Substitutions in a minibinder against a pyridoxamine 5'-phosphate oxidase domain

The starting design is a 67-residue minibinder that lays its second and third helices, joined by an acidic loop, against a pyridoxamine 5'-phosphate oxidase N-terminal domain-containing protein from a Gammaproteobacteria bacterium. The structures and binding effects described here are plausible, but all are computed and none is measured.

Target sequence: MADVAFDDIETRLRLITDRIVWCTFATVDRSGKPRSRILHPIWEGPTGWIATGRHSHKEKHLASNPFVSLTYWDPAHEQAMIDCEASWEDGPDEKQRVWTLFGDTPPPLGYDLGMLWKDVEDPTFGLLRLRPWRISVGSLGDVMAGKPDIVCHL

Starting design: QPVEQMSKSELVEKTMIAAKAKDREAVAIYSHNFMKKVDEDGDDDDDDDDDGDTDDRVIFQVITKMQ

This is the structural model for those sequences.
């Protein structure tokens, strides 16, 4: 594996995350078993943001174990694995900024959160902050060419 | 029927019909009330429950149908 700085992986990572858009998002439940669902992050540098229900089962998993793993993959055989610590962003100023960021980001990556929540103060609206500690990017073409995955530790 | 009296499954059904029709106002009405019902249930009784991530499934369907 080639271990690189984030600045050296970011462009390739964005070509994957912004094209694929939806990821498999794995959590660990209170009994230590993995659970997964499909979620829609947007990214600012290394920070990920997910709009989701504030008080769902995911909340219970994250309270017990904040470490999560994301997988982006599609039939073009590009993939990104992003391992993060997740936390709720409950600060009103940052929630508002990111609410606006979702709406200002072009489709298909951005979308109008108002379709799902009344406003940023809606108590059912949750904002997850993702802080990656390990990112890997790879492709079938790299494997066939004998090139290792690119890995970044943060 | 007032939306506040609809079940979670009725709200999902109405949300999906509205999203298929691209009716942004109707999507908002039904999905906001669905999110409220999920929040009111707020239980953590079973990690194997069948509907623990239903909110994320509704979010997925609304975004993809409305785009």
């Amino acid at each position: 594996m080639a271990d690189v700085a984030f600045d050296d992986i970011e462009t390739r990572l964005r070509l994957i995350t912004d094209r694929i858009v939806w990821c498999t998002f794995a959590t660990v439940d209170r009994s230590g078993k993995p659970r997964s669902r499909i979620l829609h992050p947007i990214w600012e540098g290394p920070t990920g943001w997910i709009a989701t229900g504030r008080h769902s089962h995911k909340e219970k998993h994250l309270a017990s174990n904040p470490f999560v793993s994301l997988t982006y993959w599609d039939p073009a055989h590009e993939q990104a694995m992003i391992d993060c610590e997740a936390s709720w962003e409950d600060g009103p100023d940052e929630k508002q900024r990111v609410w606006t960021l979702f709406g200002d980001t072009p489709p298909p990556l951005g979308y109008d959160l108002g379709m799902l929540w009344k406003d940023v103060e809606d108590p059912t609206f949750g904002l997850l902050r993702l802080r990656p500690w390990r990112i890997s990017v790879g492709s079938l073409g790299d494997v066939m060419a004998g090139k290792p995955d690119i890995v970044c530790h943060l | 029927q007032p939306v506040e009296q609809m079940s979670k499954s009725e709200l999902v059904e109405k949300t999906m019909i509205a999203a298929k029709a691209k009716d942004r106002e109707a999507v908002a009405i039904y999905s906001h009330n669905f999110m409220k019902k999920v929040d009111e249930d707020g239980d953590d009784d079973d990690d194997d429950d069948d509907d623990g991530d239903t909110d994320d499934r509704v979010i997925f369907q609304v975004i993809t149908k409305m785009q």

Both helices meet a hydrophobic target surface that includes Trp22, Tyr111, Met115, Leu116 and Trp117. Binder aspartates pair with the target's Arg30, Arg37 and Lys58. Each variant makes several binder substitutions in the current lead, initially this design.

The first variant changes Ala28 to Met, Asp39 to Tyr and Asp55 to Thr. Ala28 grazes target Gly114 and Met115, Asp39 rests on target His55 and Thr124, and Asp55 hydrogen-bonds to the target's Gly53 backbone. Predicted binding is essentially unchanged, and the lead stays. Met28 packs more fully and Tyr39 keeps the same partners, but Thr55 loses its bond, so gains and losses may cancel.

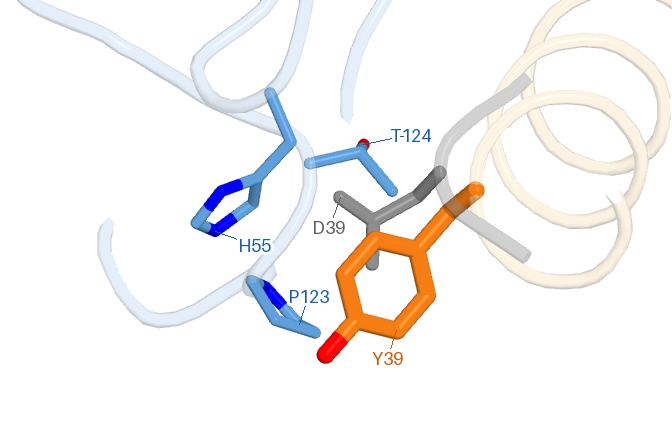
Asp39 to Tyr near target His55 and Thr124, with the old side chain gray, the new one orange and target residues blue. Throughout, dashed lines are the polar contacts of just the one model drawn; the text counts only contacts that most of the models share.

Next come Lys36 to Thr, Gly42 to Phe and Asp56 to Glu. The first two barely reach the target, while Asp56 lies against its Arg37 and Leu39 and bonds to its Thr52 and Lys58. The variant is predicted to weaken binding. Phe42 gains packing around target His55, but the pose shifts and Glu56 leaves Arg37 and Leu39. Either larger side chain could be displacing the binder.

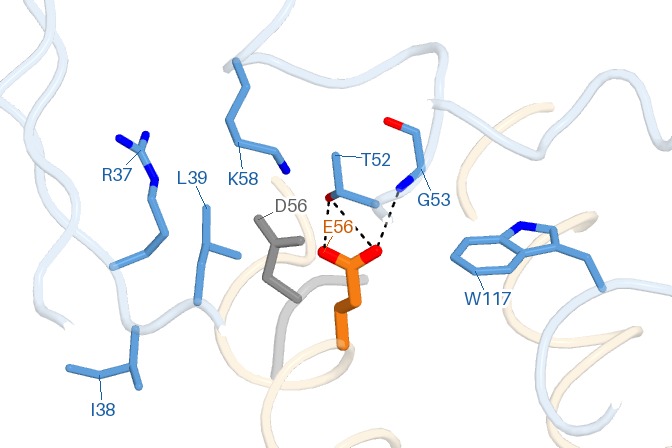
Asp56 to Glu among target Arg37, Leu39, Thr52 and Lys58.

His32 to Met is combined with Asp46 to Lys and Asp49 to Gln. His32 hydrogen-bonds to the backbone of target Gly114 and Trp117, and both aspartates brush target His57. This variant is inferior by the score. Met32 keeps the packing but cannot make those bonds, a likely cost, and removing acids near target arginines may add to it.

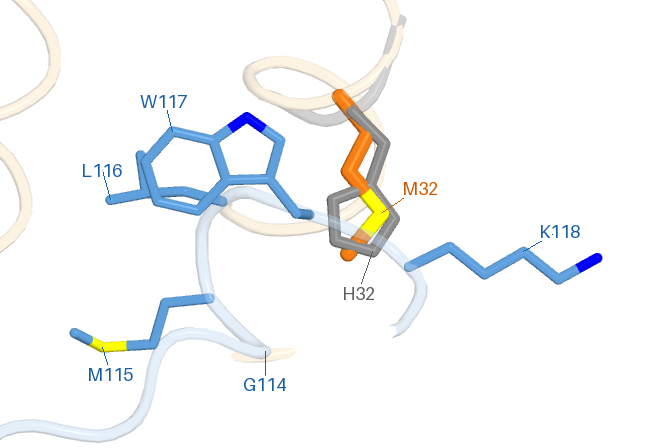
His32 to Met beside target Gly114, Trp117 and Lys118.

Ala28 to Pro and Asp39 to Ile alter the residues facing target Met115 and His55, respectively. The pair is predicted to destabilize the complex greatly. Ile39 keeps its neighbors, but binder Ser31 and Val62 lose packing on target Leu116 and Met115. Proline, which lacks a backbone NH, may distort the second helix.

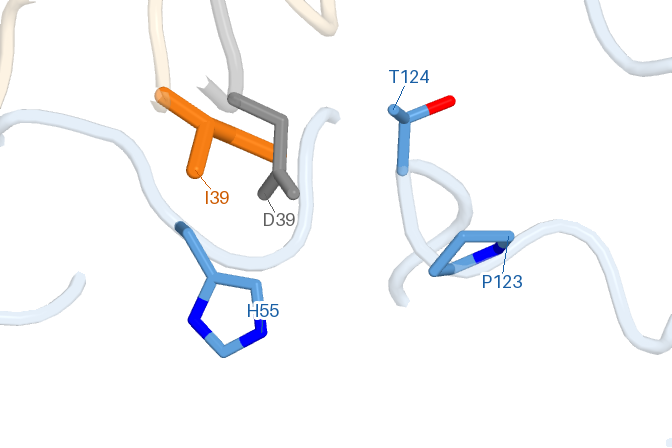
Asp39 to Ile near target His55 and Thr124.

Another variant takes Val38 to Tyr and Ile63 to Val. Val38 has no lasting target contact, whereas Ile63 sits against target Trp22, Tyr111 and Leu116. The result is predicted to strengthen binding and becomes the current lead. Val63 keeps only the two aromatic partners and Tyr38 finds no steady one, so the contacts do not explain the gain.

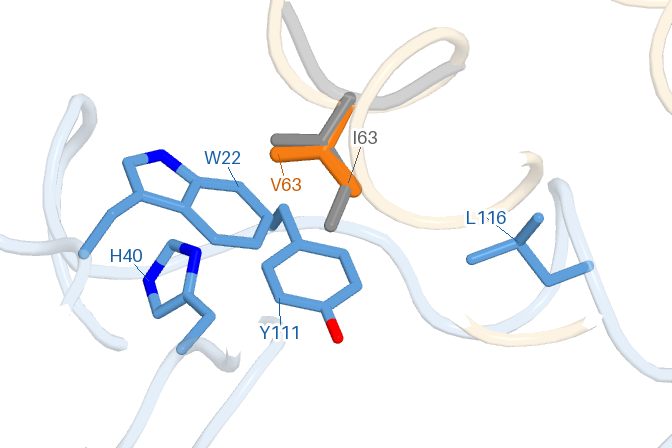
Ile63 to Val among target Trp22, Tyr111 and Leu116.

Asp44 to Gln, Asp48 to Gln and Gln67 to Met follow. Asp44 skims target Lys60, Asp48 lies near the like-charged target Asp29, and Gln67 bonds to the backbone of target Pro108. The score hardly moves, leaving the lead in place. Neither new glutamine holds a contact, and Met67 trades the hydrogen bond for packing on target Pro107, Pro108 and Tyr111, perhaps an even exchange.

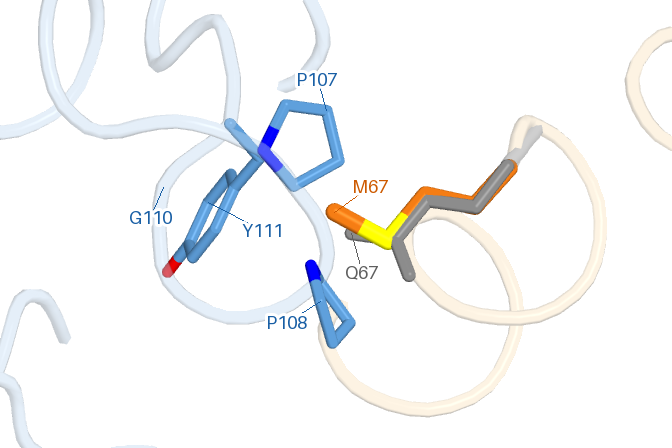
Gln67 to Met beside target Pro107, Pro108 and Tyr111.

The next substitutions are Ala28 to Glu, Gly42 to Val and Asp47 to Glu. Ala28 and Gly42 only graze the target, and Asp47 forms a salt bridge with its Arg30. Together they are predicted to stabilize the complex, and all three are carried forward. Val42 packs on target His55 and Ser56, while Glu47 adds packing to the salt bridge. Either could help; Glu28 remains peripheral.

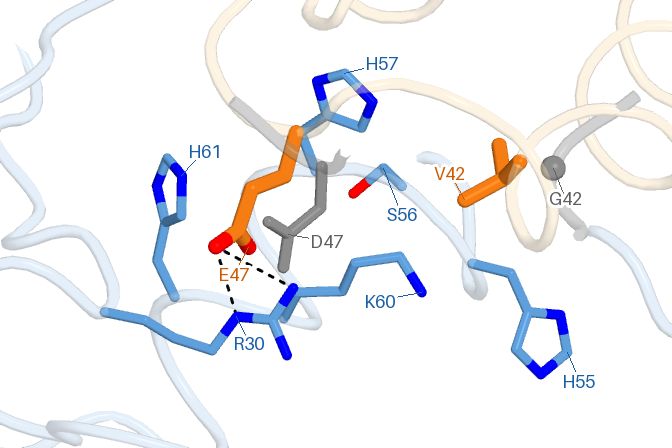
Asp47 to Glu and Gly42 to Val, with target Arg30, His55 and Ser56.

Asp39 to Gly is paired with Val63 to Thr. In this lead Asp39 hydrogen-bonds to target His55, and Val63 rests on target Trp22 and Tyr111. Binding is predicted to weaken sharply. Gly39 loses the bond and most of its contact, and Thr63 puts a hydroxyl against aromatic rings. Both are plausible penalties.

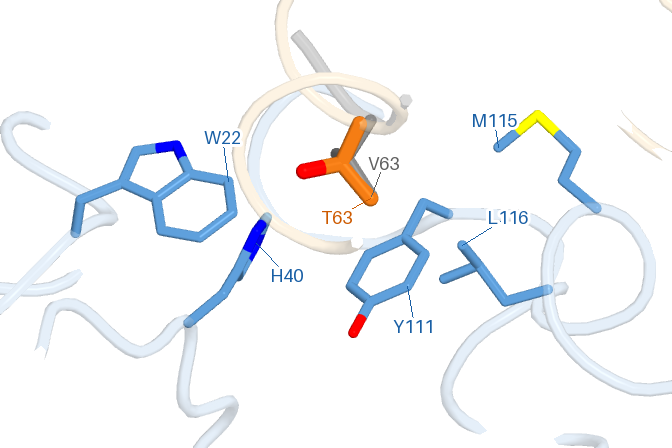
Val63 to Thr near target Trp22 and Tyr111.

Arg24 to Lys comes with Gly52 to Ile. Arg24 pairs with target Asp112 and leans on target Met115, while Gly52 brushes target Ser56 and His57. The variant is level with the lead by the score and is not kept. Lys24 preserves the salt bridge, and Glu28 takes up packing on Met115, which may compensate. Ile52 adds little contact.

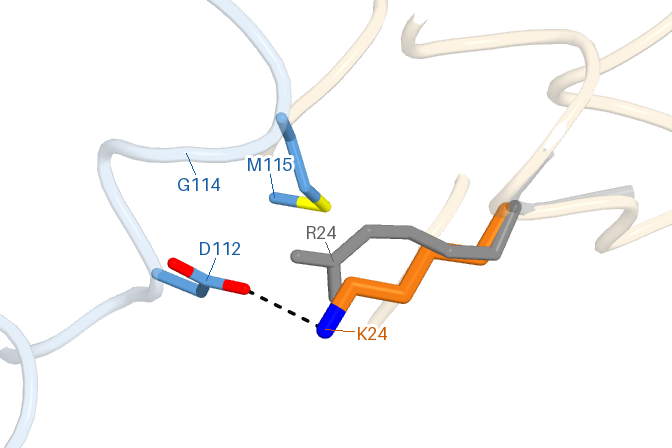
Arg24 to Lys beside target Asp112 and Met115.

Val42 to Thr, Asp46 to Gln and Asp56 to Glu come next. Val42 covers target His55 and Ser56, Asp46 makes a backbone hydrogen bond with target His57, and Asp56 contacts target Leu39, Thr52 and Lys58. The set is predicted to destabilize the complex. Thr42 gains hydrogen bonds, but Gln46 disengages and Glu56 again leaves Leu39. The repeat suggests that the shorter acid fits position 56 better.

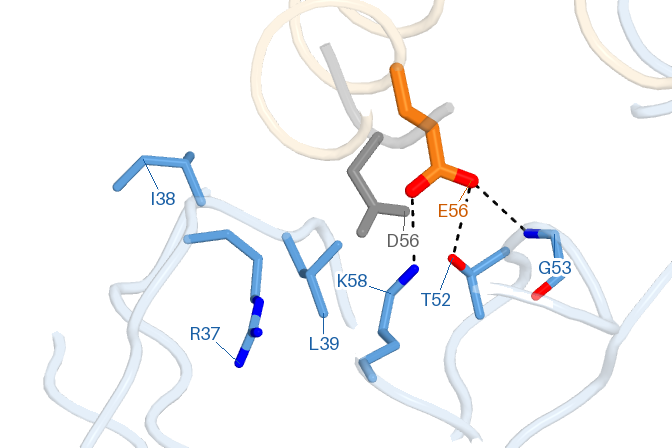
Asp56 to Glu with target Leu39, Thr52, Gly53 and Lys58.

Glu28 to Leu, Asp39 to Glu and Asp48 to Glu are tried together. Glu28 skims target Gly114 and Met115, Asp39 bonds to target His55, and Asp48 pairs with target Arg35. By the score, this variant is inferior. Both new glutamates lose these polar links. Leu28 packs on target Leu116 through Lys118 but may crowd Ser31 and His32, which each lose a bond to the target backbone.

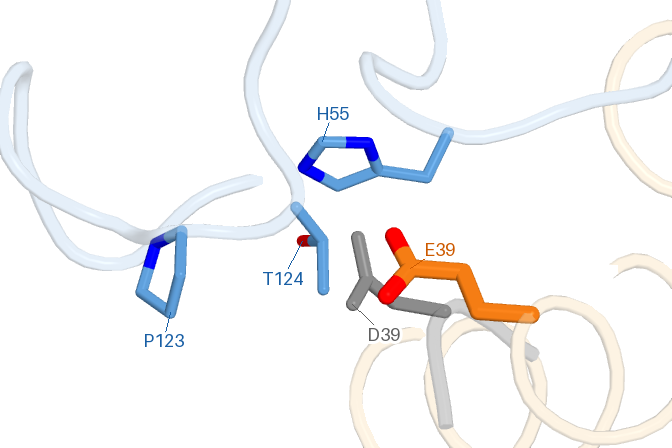
Asp39 to Glu near target His55 and Thr124.

The following variant carries Glu47 to Thr, Val58 to Trp and Phe60 to Leu. Glu47 holds target Arg30, Val58 has no steady partner, and Phe60 lies on target Trp22 and Ile38. It is predicted to weaken binding substantially. Thr47 loses the arginine, Trp58 scarcely reaches the target, and Leu60 meets the same partners with a smaller side chain. The missing salt bridge is a likely contributor.

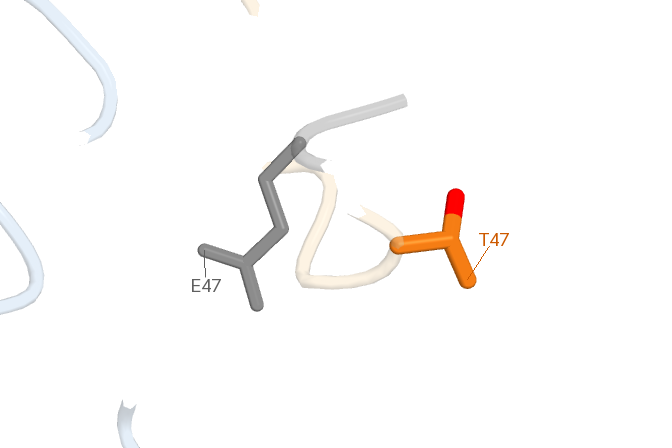
Glu47 to Thr, with the old binder laid onto the new pose and no target residue close enough to draw.

Glu47 to Leu, Asp53 to Asn and Val62 to Ala replace residues that engage target Arg30, Arg37, and Met115 with Leu116, respectively. The complex is predicted to be destabilized. Both salt bridges disappear and Ala62 makes only glancing contact, so the loss could be electrostatic, hydrophobic or both.

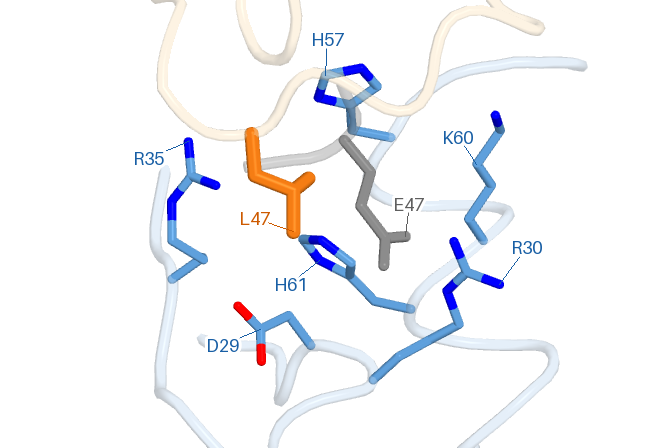
Glu47 to Leu near target Arg30, Arg35 and His61.

Tyr38 to Val and Glu47 to Asp restore two starting residues. Tyr38 now packs on target Ser56, and Glu47 both packs and pairs with target Arg30. The variant is far inferior by the score. Asp47 keeps only the salt bridge, Val38 barely reaches the target, and Asp39 loses its bond to target His55. At least one of the two larger residues evidently matters in this lead.

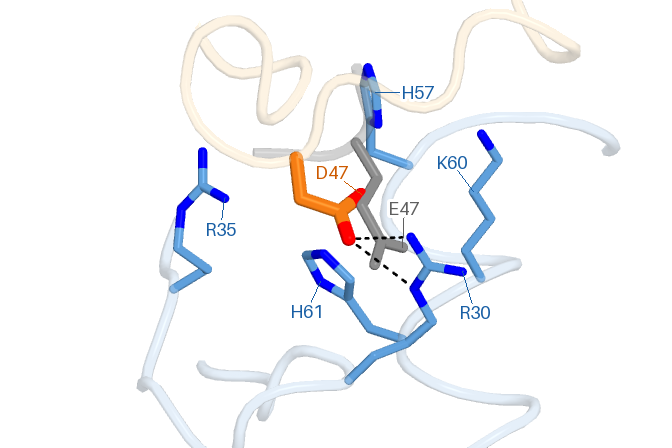
Glu47 to Asp near target Arg30 and Arg35.

Asp45 to Glu accompanies Met66 to Gln. Asp45 grazes target His57, and Met66 lies against target Met115. The pair is predicted to destabilize the complex severely, and no reliable placement of the binder emerges. New contacts cannot be read, though a polar amide may be a poor replacement in a methionine-to-methionine contact.

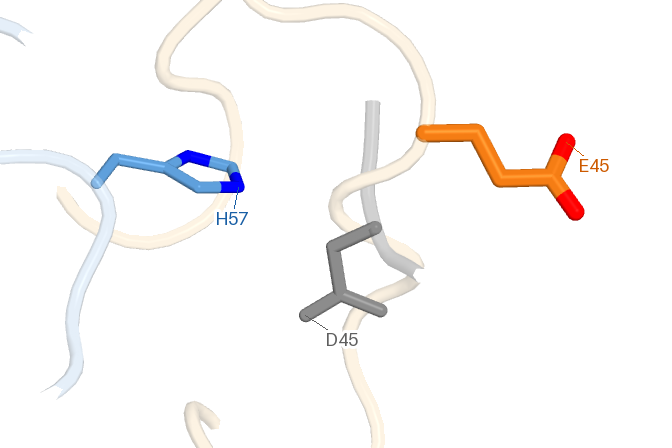
Asp45 to Glu beside target His57.

Ser31 to Ala, Asp39 to Ala and Asp53 to Gly change residues bonded to the target's Met115 backbone, His55 and Arg37, respectively. These are predicted to weaken binding greatly. All three polar links vanish, and Val42 loses its packing too. Their combined loss probably explains the drop, though no single one can be blamed.

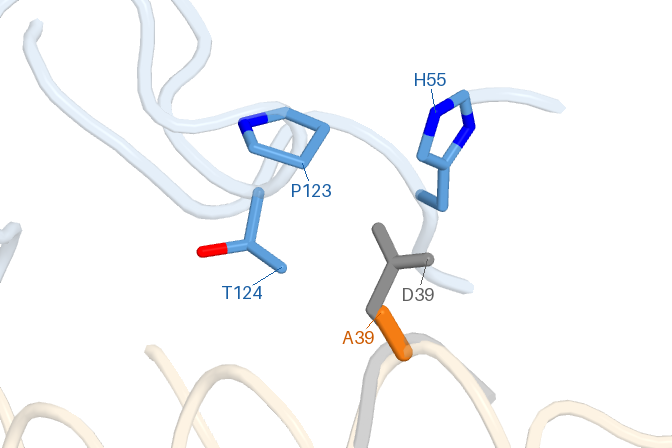
Asp39 to Ala near target His55 and Thr124.

Asp49 to Ser is tested with Ile59 to Thr. Asp49 lightly touches target Arg35 and His57, while Ile59 nestles against target Leu116 and Trp117. The variant is much inferior by the score, and its position on the target is uncertain. A smaller, polar residue at the hydrophobic position 59 is the likelier cause.

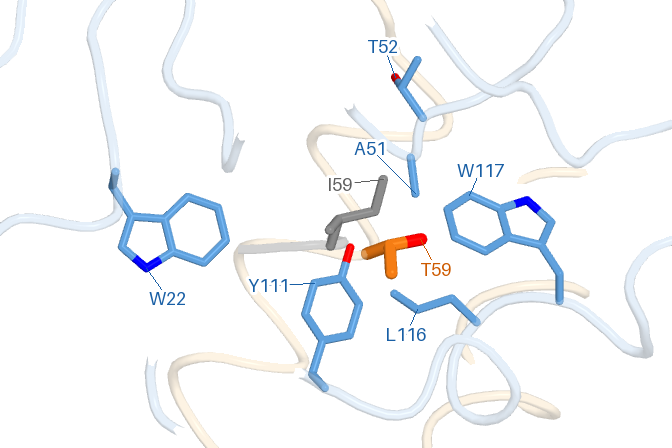
Ile59 to Thr, with the variant laid onto the earlier design's pose, near target Trp22, Leu116 and Trp117.

Tyr38 to Met, Asp39 to Tyr and Asp53 to Asn replace the partners of target Ser56, His55 and Arg37. The complex is predicted to be strongly destabilized, with no dependable binding arrangement. Tyr39 was tolerated in the first variant, so the cause may lie in the other substitutions or in the changed surroundings.

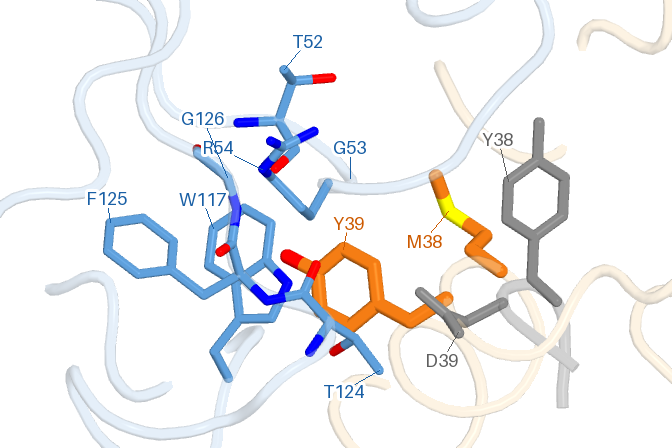
Asp39 to Tyr and Tyr38 to Met, with the variant laid onto the earlier design's pose, near target Gly53, Trp117 and Thr124.

Asp45 to Val, Asp49 to Ser and Asp50 to Pro alter the loop and the start of the third helix. Asp45 and Asp49 only brush the target near His57, and Asp50 has no steady contact. This set is predicted to strengthen binding and becomes the current lead. Val45 packs on target His57 and bonds to it through the backbone, Ser49 forms a backbone bond with target Arg35, and Asp43 gains a salt bridge to target Lys60. Proline suits a helix's first turn and may steady this region. The presence of Ser49 here also points to Thr59 as the earlier liability.

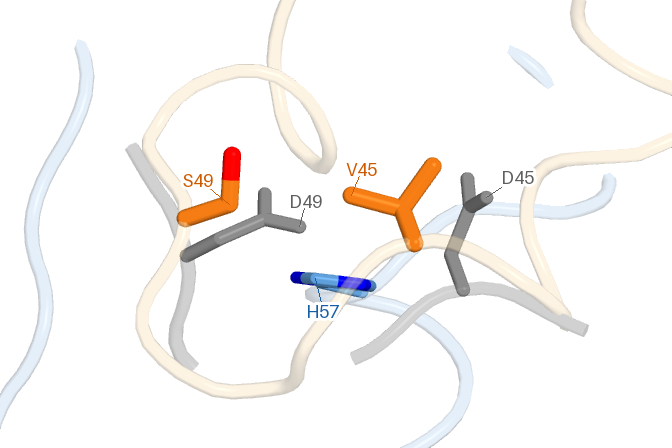
Asp45 to Val and Asp49 to Ser, with target His57.

This last lead is the best overall, far superior to the start by the score, with a confidently modelled interface. It carries Glu28, Tyr38, Val42, Val45, Glu47, Ser49, Pro50 and Val63.

Final design: QPVEQMSKSELVEKTMIAAKAKDREAVEIYSHNFMKKYDEDVDDVDEDSPDGDTDDRVIFQVVTKMQ

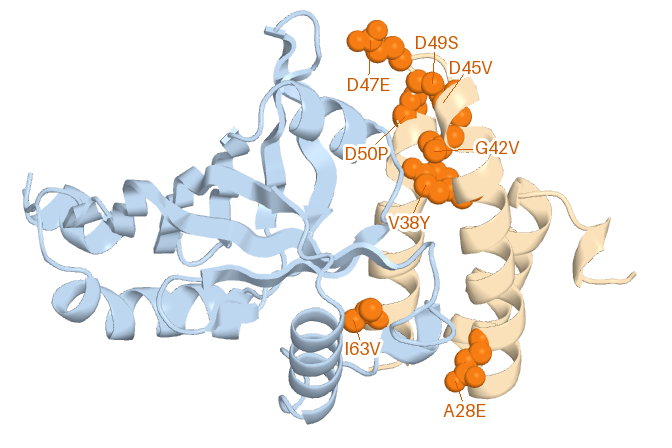
The whole final complex, with the target pale blue, the binder pale orange and side chains that differ from the start as orange spheres.

Although no substitution was tested alone, the predictions favor nonpolar side chains at binder positions 59, 60, 62, 63 and 66, covering target Trp22, Tyr111, Met115, Leu116 and Trp117. Alongside, Ser31 and His32 supply hydrogen bonds to the target backbone, and either Arg or Lys at 24 pairs with target Asp112. Around target His55 to His57, the favored binder residues are Tyr38, Asp39, Val42 and Val45.

Acids appear most useful where they have a definite partner: binder Glu47 for target Arg30, Asp53 for target Arg37, and Asp56 for target Lys58. Loosely engaged aspartates at 45, 49 and 50 can give way to residues that pack or shape the backbone. The predictions argue against polar residues on the hydrophobic face, proline within the second helix, lengthening Asp56, and stripping away the paired acids or hydrogen-bonding side chains.